# Side-chain swaps in a minibinder against a Labrenzia helix-turn-helix protein

The target was a helix-turn-helix protein from Labrenzia sp. THAF35.

Target sequence: MEWHERLERKRLEKGISGAELGRLSGIKYDNVMKYLRGKVEKPRGDTLSRLASALGTTEKFLLYGDIEQTNGAATVNYDRATAAEFIKTSSQAYDQKVYNEAFDLTLELQKTFAKESLVGREDFQKALLLIYEAKLKNRT

Starting binder: SEENIDILRRLLRRPEEKEAMLVRLLEKLMKKPEEPSEEDREEIEELKKQIERVKNIIIELAQIIRILEEALQ

Predicted complex (target, then binder):
């Protein structure tokens, strides 16, 4: 999960709009929306501090998520190409269109999790494979 | 297997939770007593689109779970 996804999750948990987040953080609305939409890969200066304070969380949580120091939390990248190799070795057949649909859905489900620690790499791969097999069976 | 399908059933709760949060925020913004600002109107429309997308995810995952349940029968 990327930092902008954790930012969006905290905003929704607090039940505030982007405009309200801007007022609480002292950041212009347009910039807040860029952060929430993932247009900024690396926030500068005190931006994380202001956002964290406004949301009642920490810079560490926004950057890295839960502090349990799960291996791959900062380096876990559900790369489409790497996950495709997993599917090719785990399923009887590979259909690229079906795979792309399954990966996109699995990724959207990962983004909606309230706690990152509930869905690790193994759980992502299991969900992806189950979704892929169901879609493959139903393609005809 | 039934154990694997339970993973997806647990996953289904997350988009349902997100939908509830989005709906609550939408209701909050629509109940404001003053005339909505341009920013508020933009966020209301964005929320409506996000709710639609989450509902579609819920529908699609529910269909996948049914397919897998039928395969166990």
């Amino acid at each position: 999960m990327e930092w902008h996804e954790r930012l969006e999750r905290k905003r929704l948990e607090k039940g505030i709009s982007g405009a309200e987040l801007g007022r609480l953080s002292g950041i212009k609305y347009d910039n807040v929306m860029k952060y929430l939409r993932g247009k900024v890969e690396k926030p500068r200066g005190d931006t994380l501090s202001r956002l964290a304070s406004a949301l009642g969380t920490t810079e560490k949580f926004l950057l890295y998520g839960d502090i349990e120091q799960t291996n791959g939390a900062a380096t876990v990248n559900y790369d489409r190409a790497t996950a495709a190799e997993f599917i090719k070795t785990s399923s009887q057949a590979y259909d690229q269109k079906v795979y792309n649909e399954a990966f996109d859905l699995t990724l959207e489900l990962q983004k909606t999790f309230a706690k990152e620690s509930l869905v690790g790499r193994e759980d992502f791969q299991k969900a992806l494979l189950l979704i892929y097999e169901a879609k493959l069976k139903n393609r005809t | 297997s039934e154990e694997n399908i339970d993973i997806l059933r647990r996953l289904l709760r997350r988009p349902e939770e997100k939908e509830a949060m989005l709906v609550r925020l939408l209701e909050k913004l629509m109940k404001k007593p003053e005339e909505p600002s341009e920013e508020d109107r933009e966020e209301i429309e964005e929320l409506k689109k996000q709710i639609e997308r989450v509902k579609n995810i819920i529908i699609e995952l529910a269909q996948i779970i049914r397919i897998l349940e039928e395969a166990l029968q």

All structures and binding outcomes here are computer predictions, not measurements.

## Both helices of the binding face

The first variant applied P15K+E39P+E60I to the starting design, which served as the initial reference. Binder Pro15, in helix 1, had rested on target Leu109. In helix 2, Glu39 had touched target Tyr29, while Glu60 had lain against target Leu105 and formed a salt bridge with Lys135. The calculation strongly disfavored the combination. No reliable binding pose emerged. Losing the salt bridge or putting proline into helix 2 could have hurt, but no single swap could be blamed.

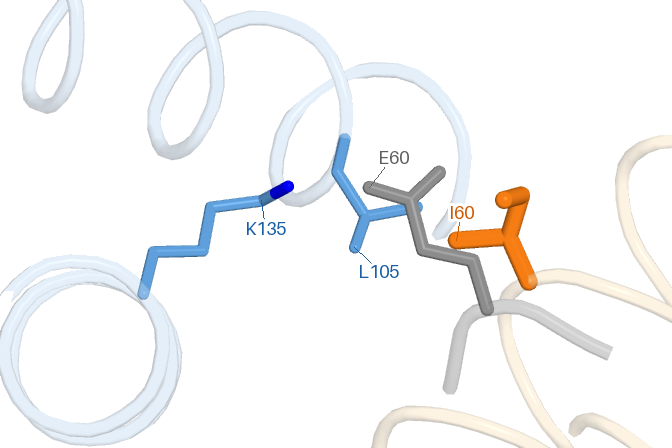
E60I overlaid on the reference pose, with the old side chain in gray, the new one in orange, and target Leu105 and Lys135 in blue. Here and below, any dashes link polar atoms that lie close in one sampled model; some don't hold up in repeat predictions, and the text doesn't count them.

E42R+L61H altered helix 2, where Glu42 had hydrogen-bonded to target Tyr29 and paired with target Arg37, and Leu61 had contacted target Leu109. This variant was computed to be unfavorable, and it could not be placed on the target with confidence. Plausibly the new arginine repelled target Arg37, or histidine was too polar for a hydrophobic contact.

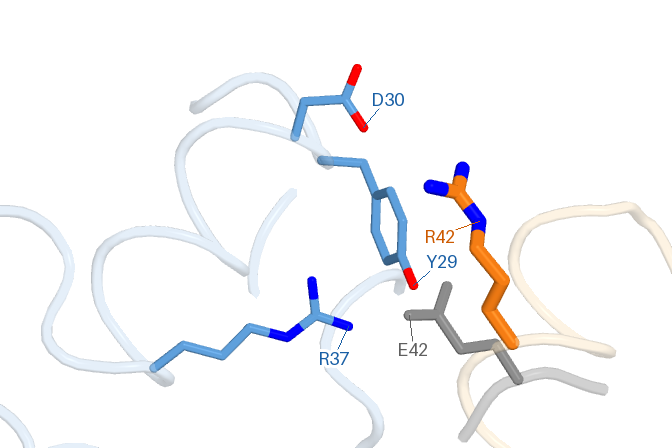
E42R beside target Tyr29, Asp30 and Arg37.

I64V trimmed one carbon from a binder side chain that sat among target Ile131, Ala134 and Lys135. The swap was favored by the calculation and was carried into the new reference. Valine touched the same residues, so the contacts did not explain the gain. A smaller nonpolar group may simply have fitted more comfortably against this target helix.

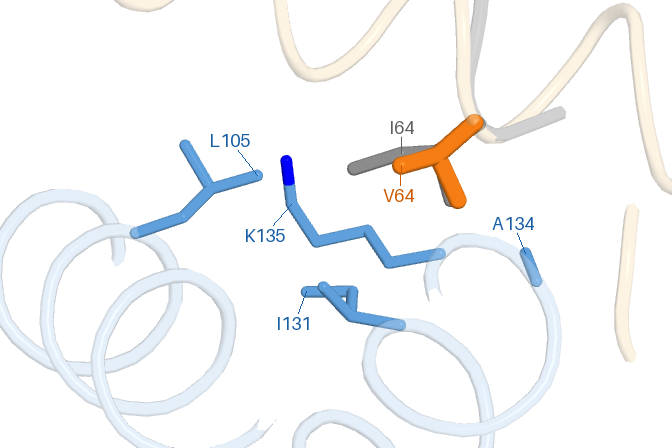
I64V among target Leu105, Ile131, Ala134 and Lys135.

## Along helix 1

Near the binder's N-terminus, N4D replaced an asparagine that hydrogen-bonded to target Lys126 and leaned on Leu130. Predicted binding was essentially unchanged, and the reference kept Asn4. The aspartate held the Leu130 contact and made a salt bridge to Lys126. If this site is well exposed to water, a charge pair might be worth little more than the hydrogen bond it replaced.

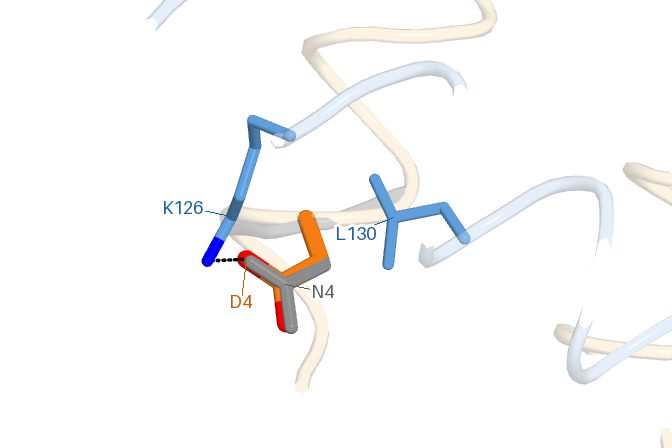
N4D next to target Lys126 and Leu130.

N4F+L8M changed the same asparagine along with binder Leu8, which also touched target Leu130. The pair was computed to be highly unfavorable. Phe4 lay against target Ala127 and Leu130 with no bond to Lys126, and Met8 reached target Ile131. Elsewhere, binder Ile7 left target Lys126 and binder Pro15 left target Leu109, although other contacts formed. The new side chains may have disturbed the seating of helix 1, but their separate effects were unknown.

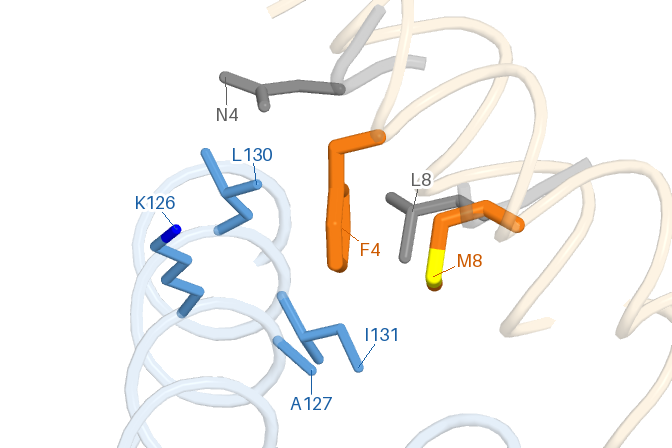
N4F+L8M with target Lys126, Ala127, Leu130 and Ile131.

R14G+K28R involved two basic binder residues. Arg14 had formed a salt bridge with target Glu116, while Lys28 had paired with target Glu20 and hydrogen-bonded to the backbone of Gly15. The calculation favored this variant, so both swaps joined I64V in the reference. Arg28 preserved the lysine's interactions, Gly14 only grazed target Thr112 and Phe113, and binder Lys18 lost contact with Thr112. Arginine's broad guanidinium group may have bridged its partners better, or removing a long side chain may have eased crowding by the target loop. Neither swap was tested alone.

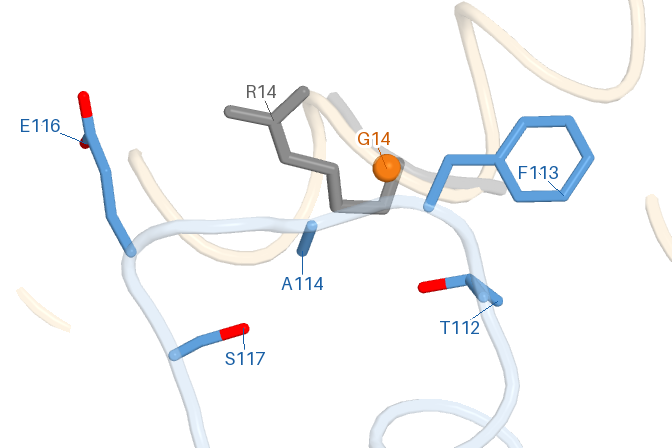
R14G near target Thr112, Phe113, Ala114, Glu116 and Ser117.

In P15Q+E42H, the outgoing proline had nestled against target Leu109 and Thr112, and the outgoing glutamate had engaged target Tyr29 and Arg37. The result was disfavored by the calculation. Gln15 still reached Leu109, but His42 found no lasting partner. The binder also shifted, taking its Met21 away from target Leu12 and Glu13. Both the lost polar interactions and the altered pose could have contributed.

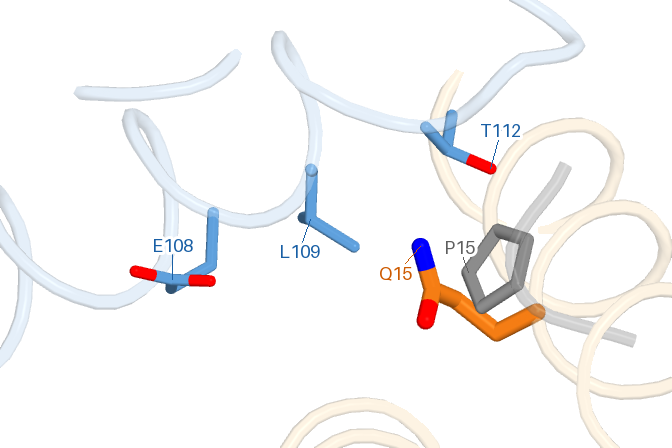
P15Q with target Glu108, Leu109 and Thr112, the reference binder overlaid on the variant's pose.

N4E put a longer, acidic side chain in place of binder Asn4, which in the current reference touched only target Leu130. The calculation showed no real preference, and the swap was not kept. Glu4 made the same contact. Together with N4D, this suggested that the position accepted several polar side chains without gaining from a negative charge.

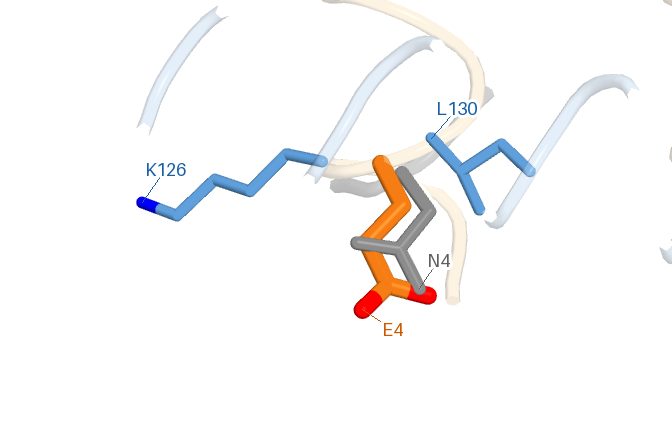
N4E alongside target Lys126 and Leu130.

P15Q was then made alone, again replacing the proline that met target Leu109 and Thr112. It was computed to be unfavorable. Gln15 retained Leu109 and even hydrogen-bonded to Thr112, yet the pose moved: binder Met21 and Leu22 both lost target Leu12, and Met21 lost Glu13 too. Proline's compact, rigid ring probably helped position helix 1, and a local hydrogen bond apparently could not repay the packing lost farther along.

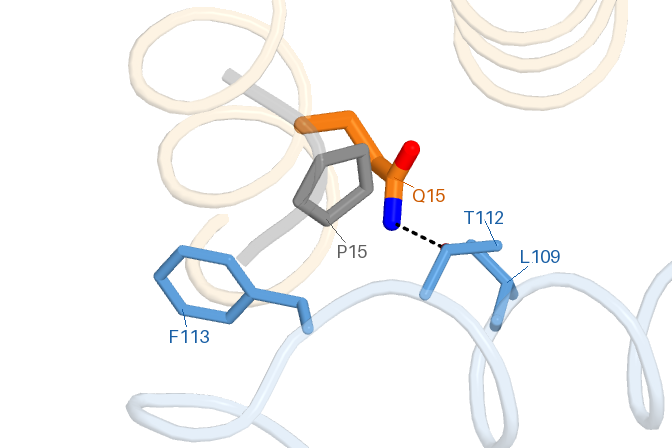
P15Q with target Leu109, Thr112 and Phe113, the reference binder superimposed on the variant's pose.

## The target's Phe113 loop and neighboring helices

E17K+K18S+L61Y spanned both binder helices. Glu17 had brushed target Phe113, Lys18 had rested against it, and Leu61 had touched target Leu109. The calculation disfavored the trio. Lys17 gained a salt bridge to target Glu116 and Tyr61 reached both Leu109 and Ile131, but Ser18 made only a faint contact with target Leu12. Binder Pro15, Met21 and Val64 each lost some packing. Shortening residue 18 or placing a tyrosine hydroxyl among nonpolar groups might have outweighed the additions.

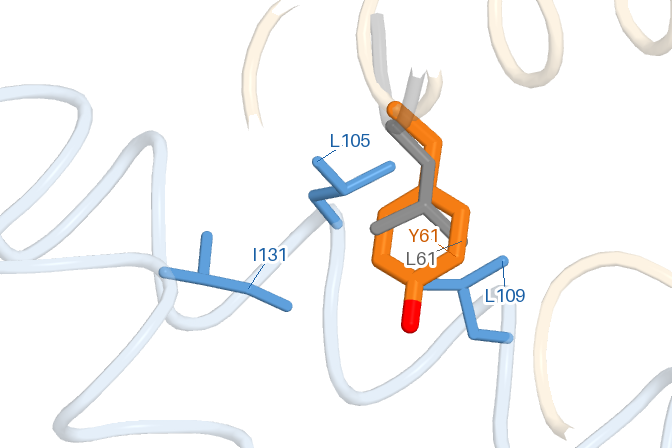
L61Y facing target Leu105, Leu109 and Ile131.

E39I+I67F changed opposite ends of helix 2, where Glu39 met target Tyr29 and Ile67 met target Ala134 and Asn138. This variant was computed to be roughly neutral, leaving the reference as it was. Ile39 stayed on Tyr29, and Phe67 added target Lys137 to its neighbors. However, binder Glu42 lost its hydrogen bond to Tyr29, binder Glu46 its salt bridge to target Arg37, and binder Val64 its contact with Ala134. Gains and losses may have canceled.

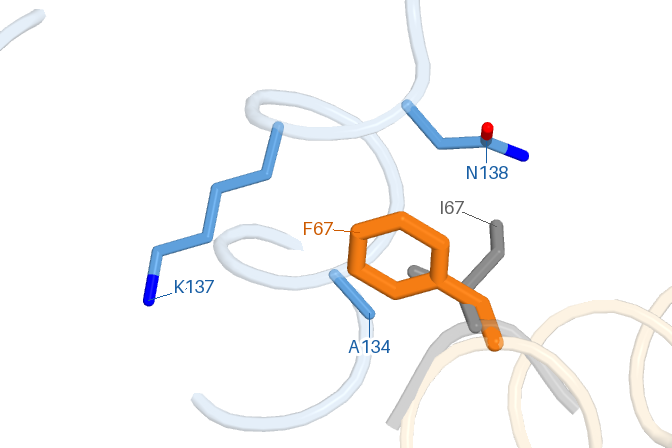
I67F against target Ala134, Lys137 and Asn138.

K18I exchanged the binder lysine lying on target Phe113 for a branched hydrocarbon. The prediction hardly moved, and Lys18 was retained. Ile18 touched target Arg9 and Phe113, while binder Pro15 and Val54 gained contact with Phe113 and Met21 lost it. The positive charge therefore seemed dispensable, perhaps because lysine had contributed mainly through its carbon chain.

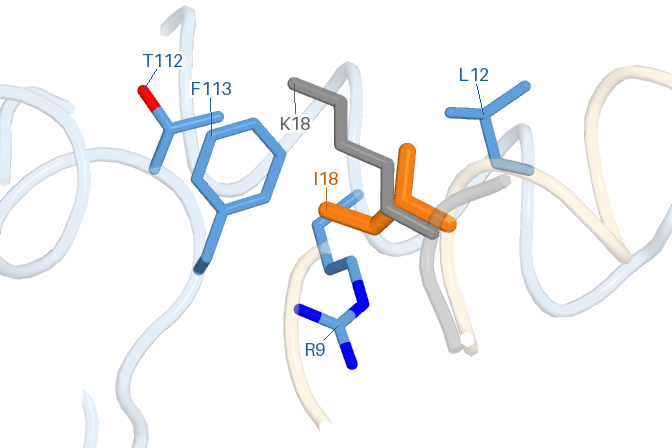
K18I surrounded by target Arg9, Leu12, Thr112 and Phe113.

L11K introduced a charge where binder Leu11 had contacted target Ser117 and Leu118. It was neither favored nor disfavored by the calculation and was not carried forward. Lys11 instead touched target Ala127 and formed a salt bridge with Asp123, apparently trading loop packing for interactions of similar value.

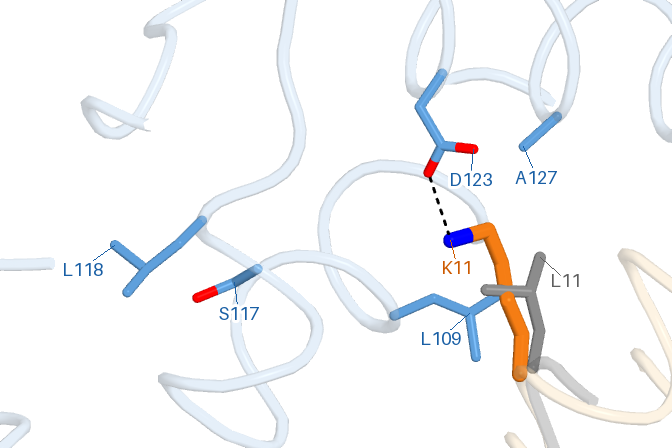
L11K with target Leu109, Ser117, Leu118, Asp123 and Ala127.

L11F+R28Q replaced that same leucine together with binder Arg28, the partner of target Glu20 and the Gly15 backbone. This pairing came out as unfavorable in the calculation. Phe11 preserved the contacts with target Ser117 and Leu118 and added Ala127, whereas Gln28 merely skimmed Gly15. Losing the salt bridge and backbone hydrogen bond at position 28 was the likelier cause, although a cost from phenylalanine could not be excluded.

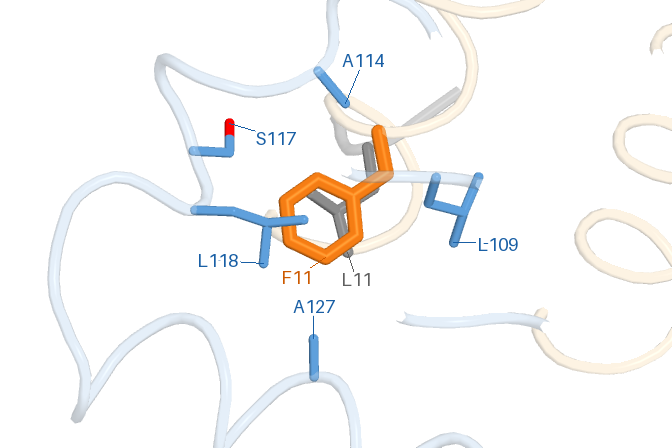
L11F near target Leu109, Ala114, Ser117, Leu118 and Ala127.

## Helix 2 and the target's N-terminal region

R13K+Q50I+V64S changed binder Arg13 and Gln50, which had only glancing contact with target Glu116 and Glu8, respectively, and Val64, which sat against target Ile131, Ala134 and Lys135. The calculation disfavored the set. Lys13 and Ile50 had no persistent target contacts, and Ser64 scarcely reached the valine's former neighbors. Serine was probably too small and polar for that patch, though the other swaps may have shared the cost.

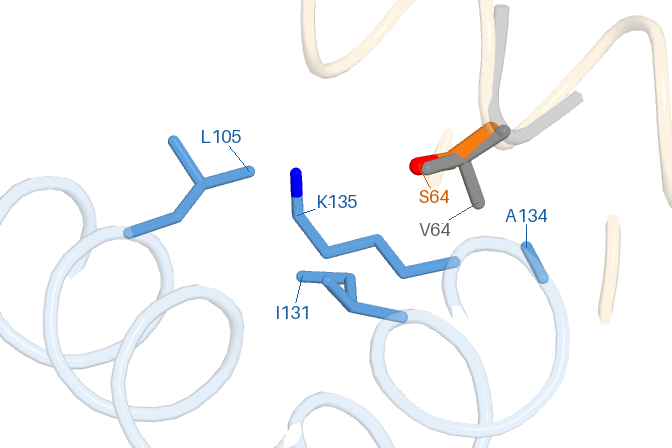
V64S opposite target Leu105, Ile131, Ala134 and Lys135.

L22V+L68F shrank the binder leucine touching target Leu12 and enlarged the one touching target Ala134. The variant was heavily disfavored by the calculation. With no dependable pose, there were no new contacts to explain why. Valine has a shorter reach and lower helix propensity than leucine, and phenylalanine might have crowded the target helix, so either swap could have been responsible.

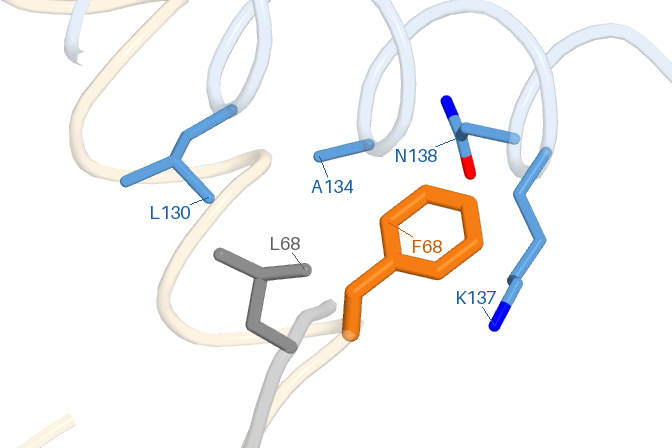
L68F overlaid on the reference pose, near target Leu130, Ala134, Lys137 and Asn138.

E46W+Q50R+L61F ran along helix 2. Binder Glu46 had paired with target Arg37, Gln50 had just reached target Glu8, and Leu61 had lain on target Leu109. The combination was computed to be favorable and became the reference. Trp46 spread across target Met33, Leu36 and Arg37. Arg50 formed a salt bridge with Glu8, despite sitting near the positively charged target Arg11, and Phe61 touched both Leu109 and Ile131. Binder Glu43 also gained a salt bridge to Arg11 while losing its hydrogen bond to the backbone of target Ala19.

Broader nonpolar packing and the new charge pairs plausibly helped, but the credit could not be divided. Phe61 reached the same target residues as the earlier Tyr61. The missing hydroxyl might have mattered, though the accompanying swaps could equally have explained the different outcomes.

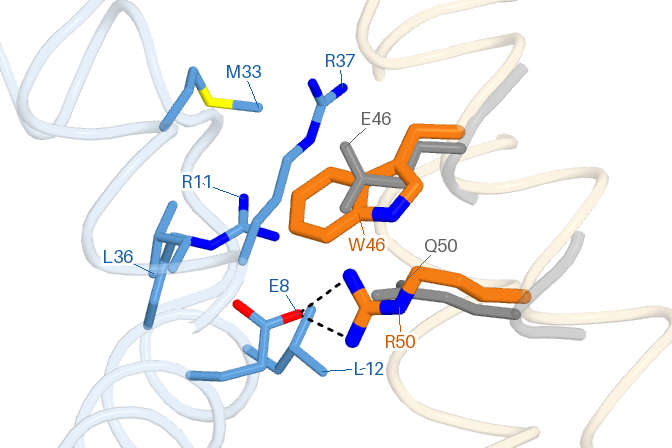
E46W+Q50R with target Glu8, Arg11, Leu12, Met33, Leu36 and Arg37.

R10G+L25V+N56G shortened three binder side chains. Arg10 had touched target Glu116, Leu25 had rested on target Ile16 and Ser17, and Asn56 had no regular target partner. The calculation disfavored this variant, and it was dropped. Gly10 made little contact with Glu116, Val25 touched target Gly15 in place of the leucine's partners, and binder Leu11 lost target Ser117. Reduced packing was one likely cost. The glycines may also have destabilized the helices, which can matter even away from the interface.

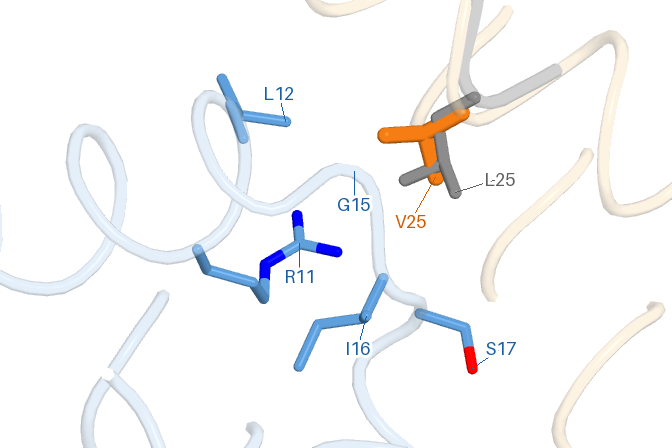
L25V beside target Arg11, Leu12, Gly15, Ile16 and Ser17.

## The whole interface

The best design carried R14G+K28R+E46W+Q50R+L61F+I64V. The calculation strongly favored it over the start, and its interface was predicted with confidence.

Final binder: SEENIDILRRLLRGPEEKEAMLVRLLERLMKKPEEPSEEDREEIEWLKKRIERVKNIIIEFAQVIRILEEALQ

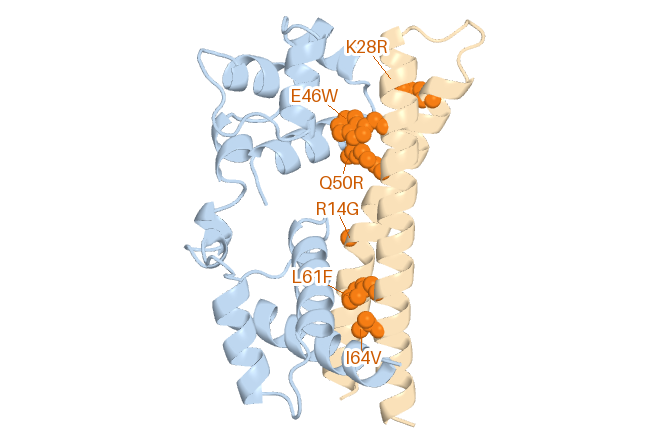
The final complex, with the target in pale blue, the binder in pale orange, and side chains that differ from the start as orange spheres.

Overall, the predictions favored a long nonpolar face supported by well-placed charges. On binder helix 1, that meant Pro15 against target Leu109 and Thr112, with Met21, Leu22 and Leu25 covering the target stretch from Leu12 to Ser17. On helix 2, it meant a small hydrophobic Val64 against target Ile131 and Ala134. The aromatic Trp46, by target Met33 and Leu36, and Phe61, by target Leu109 and Ile131, were favored as a group with Arg50.

The preferred charge pattern placed a basic binder residue at 28 by target Glu20 and Arg50 by target Glu8, while binder Glu42, Glu43 and Glu60 faced target Arg37, Arg11 and Lys135, respectively. Evidence for these pairs came from modelled contacts and combined swaps. Binder positions 4, 11 and 18 were more forgiving, accepting an acid, a lysine and an isoleucine, respectively, with little predicted change.

The clearest thing to avoid was glutamine in place of binder Pro15. The predictions also went against combinations that removed the charge partners at 28, 42 or 60, put serine at 64, shortened Leu22 or Leu25, placed phenylalanine at 4 or 68, or introduced glycine at 10 and 56. An extra hydrogen bond or salt bridge was not enough by itself to improve predicted binding.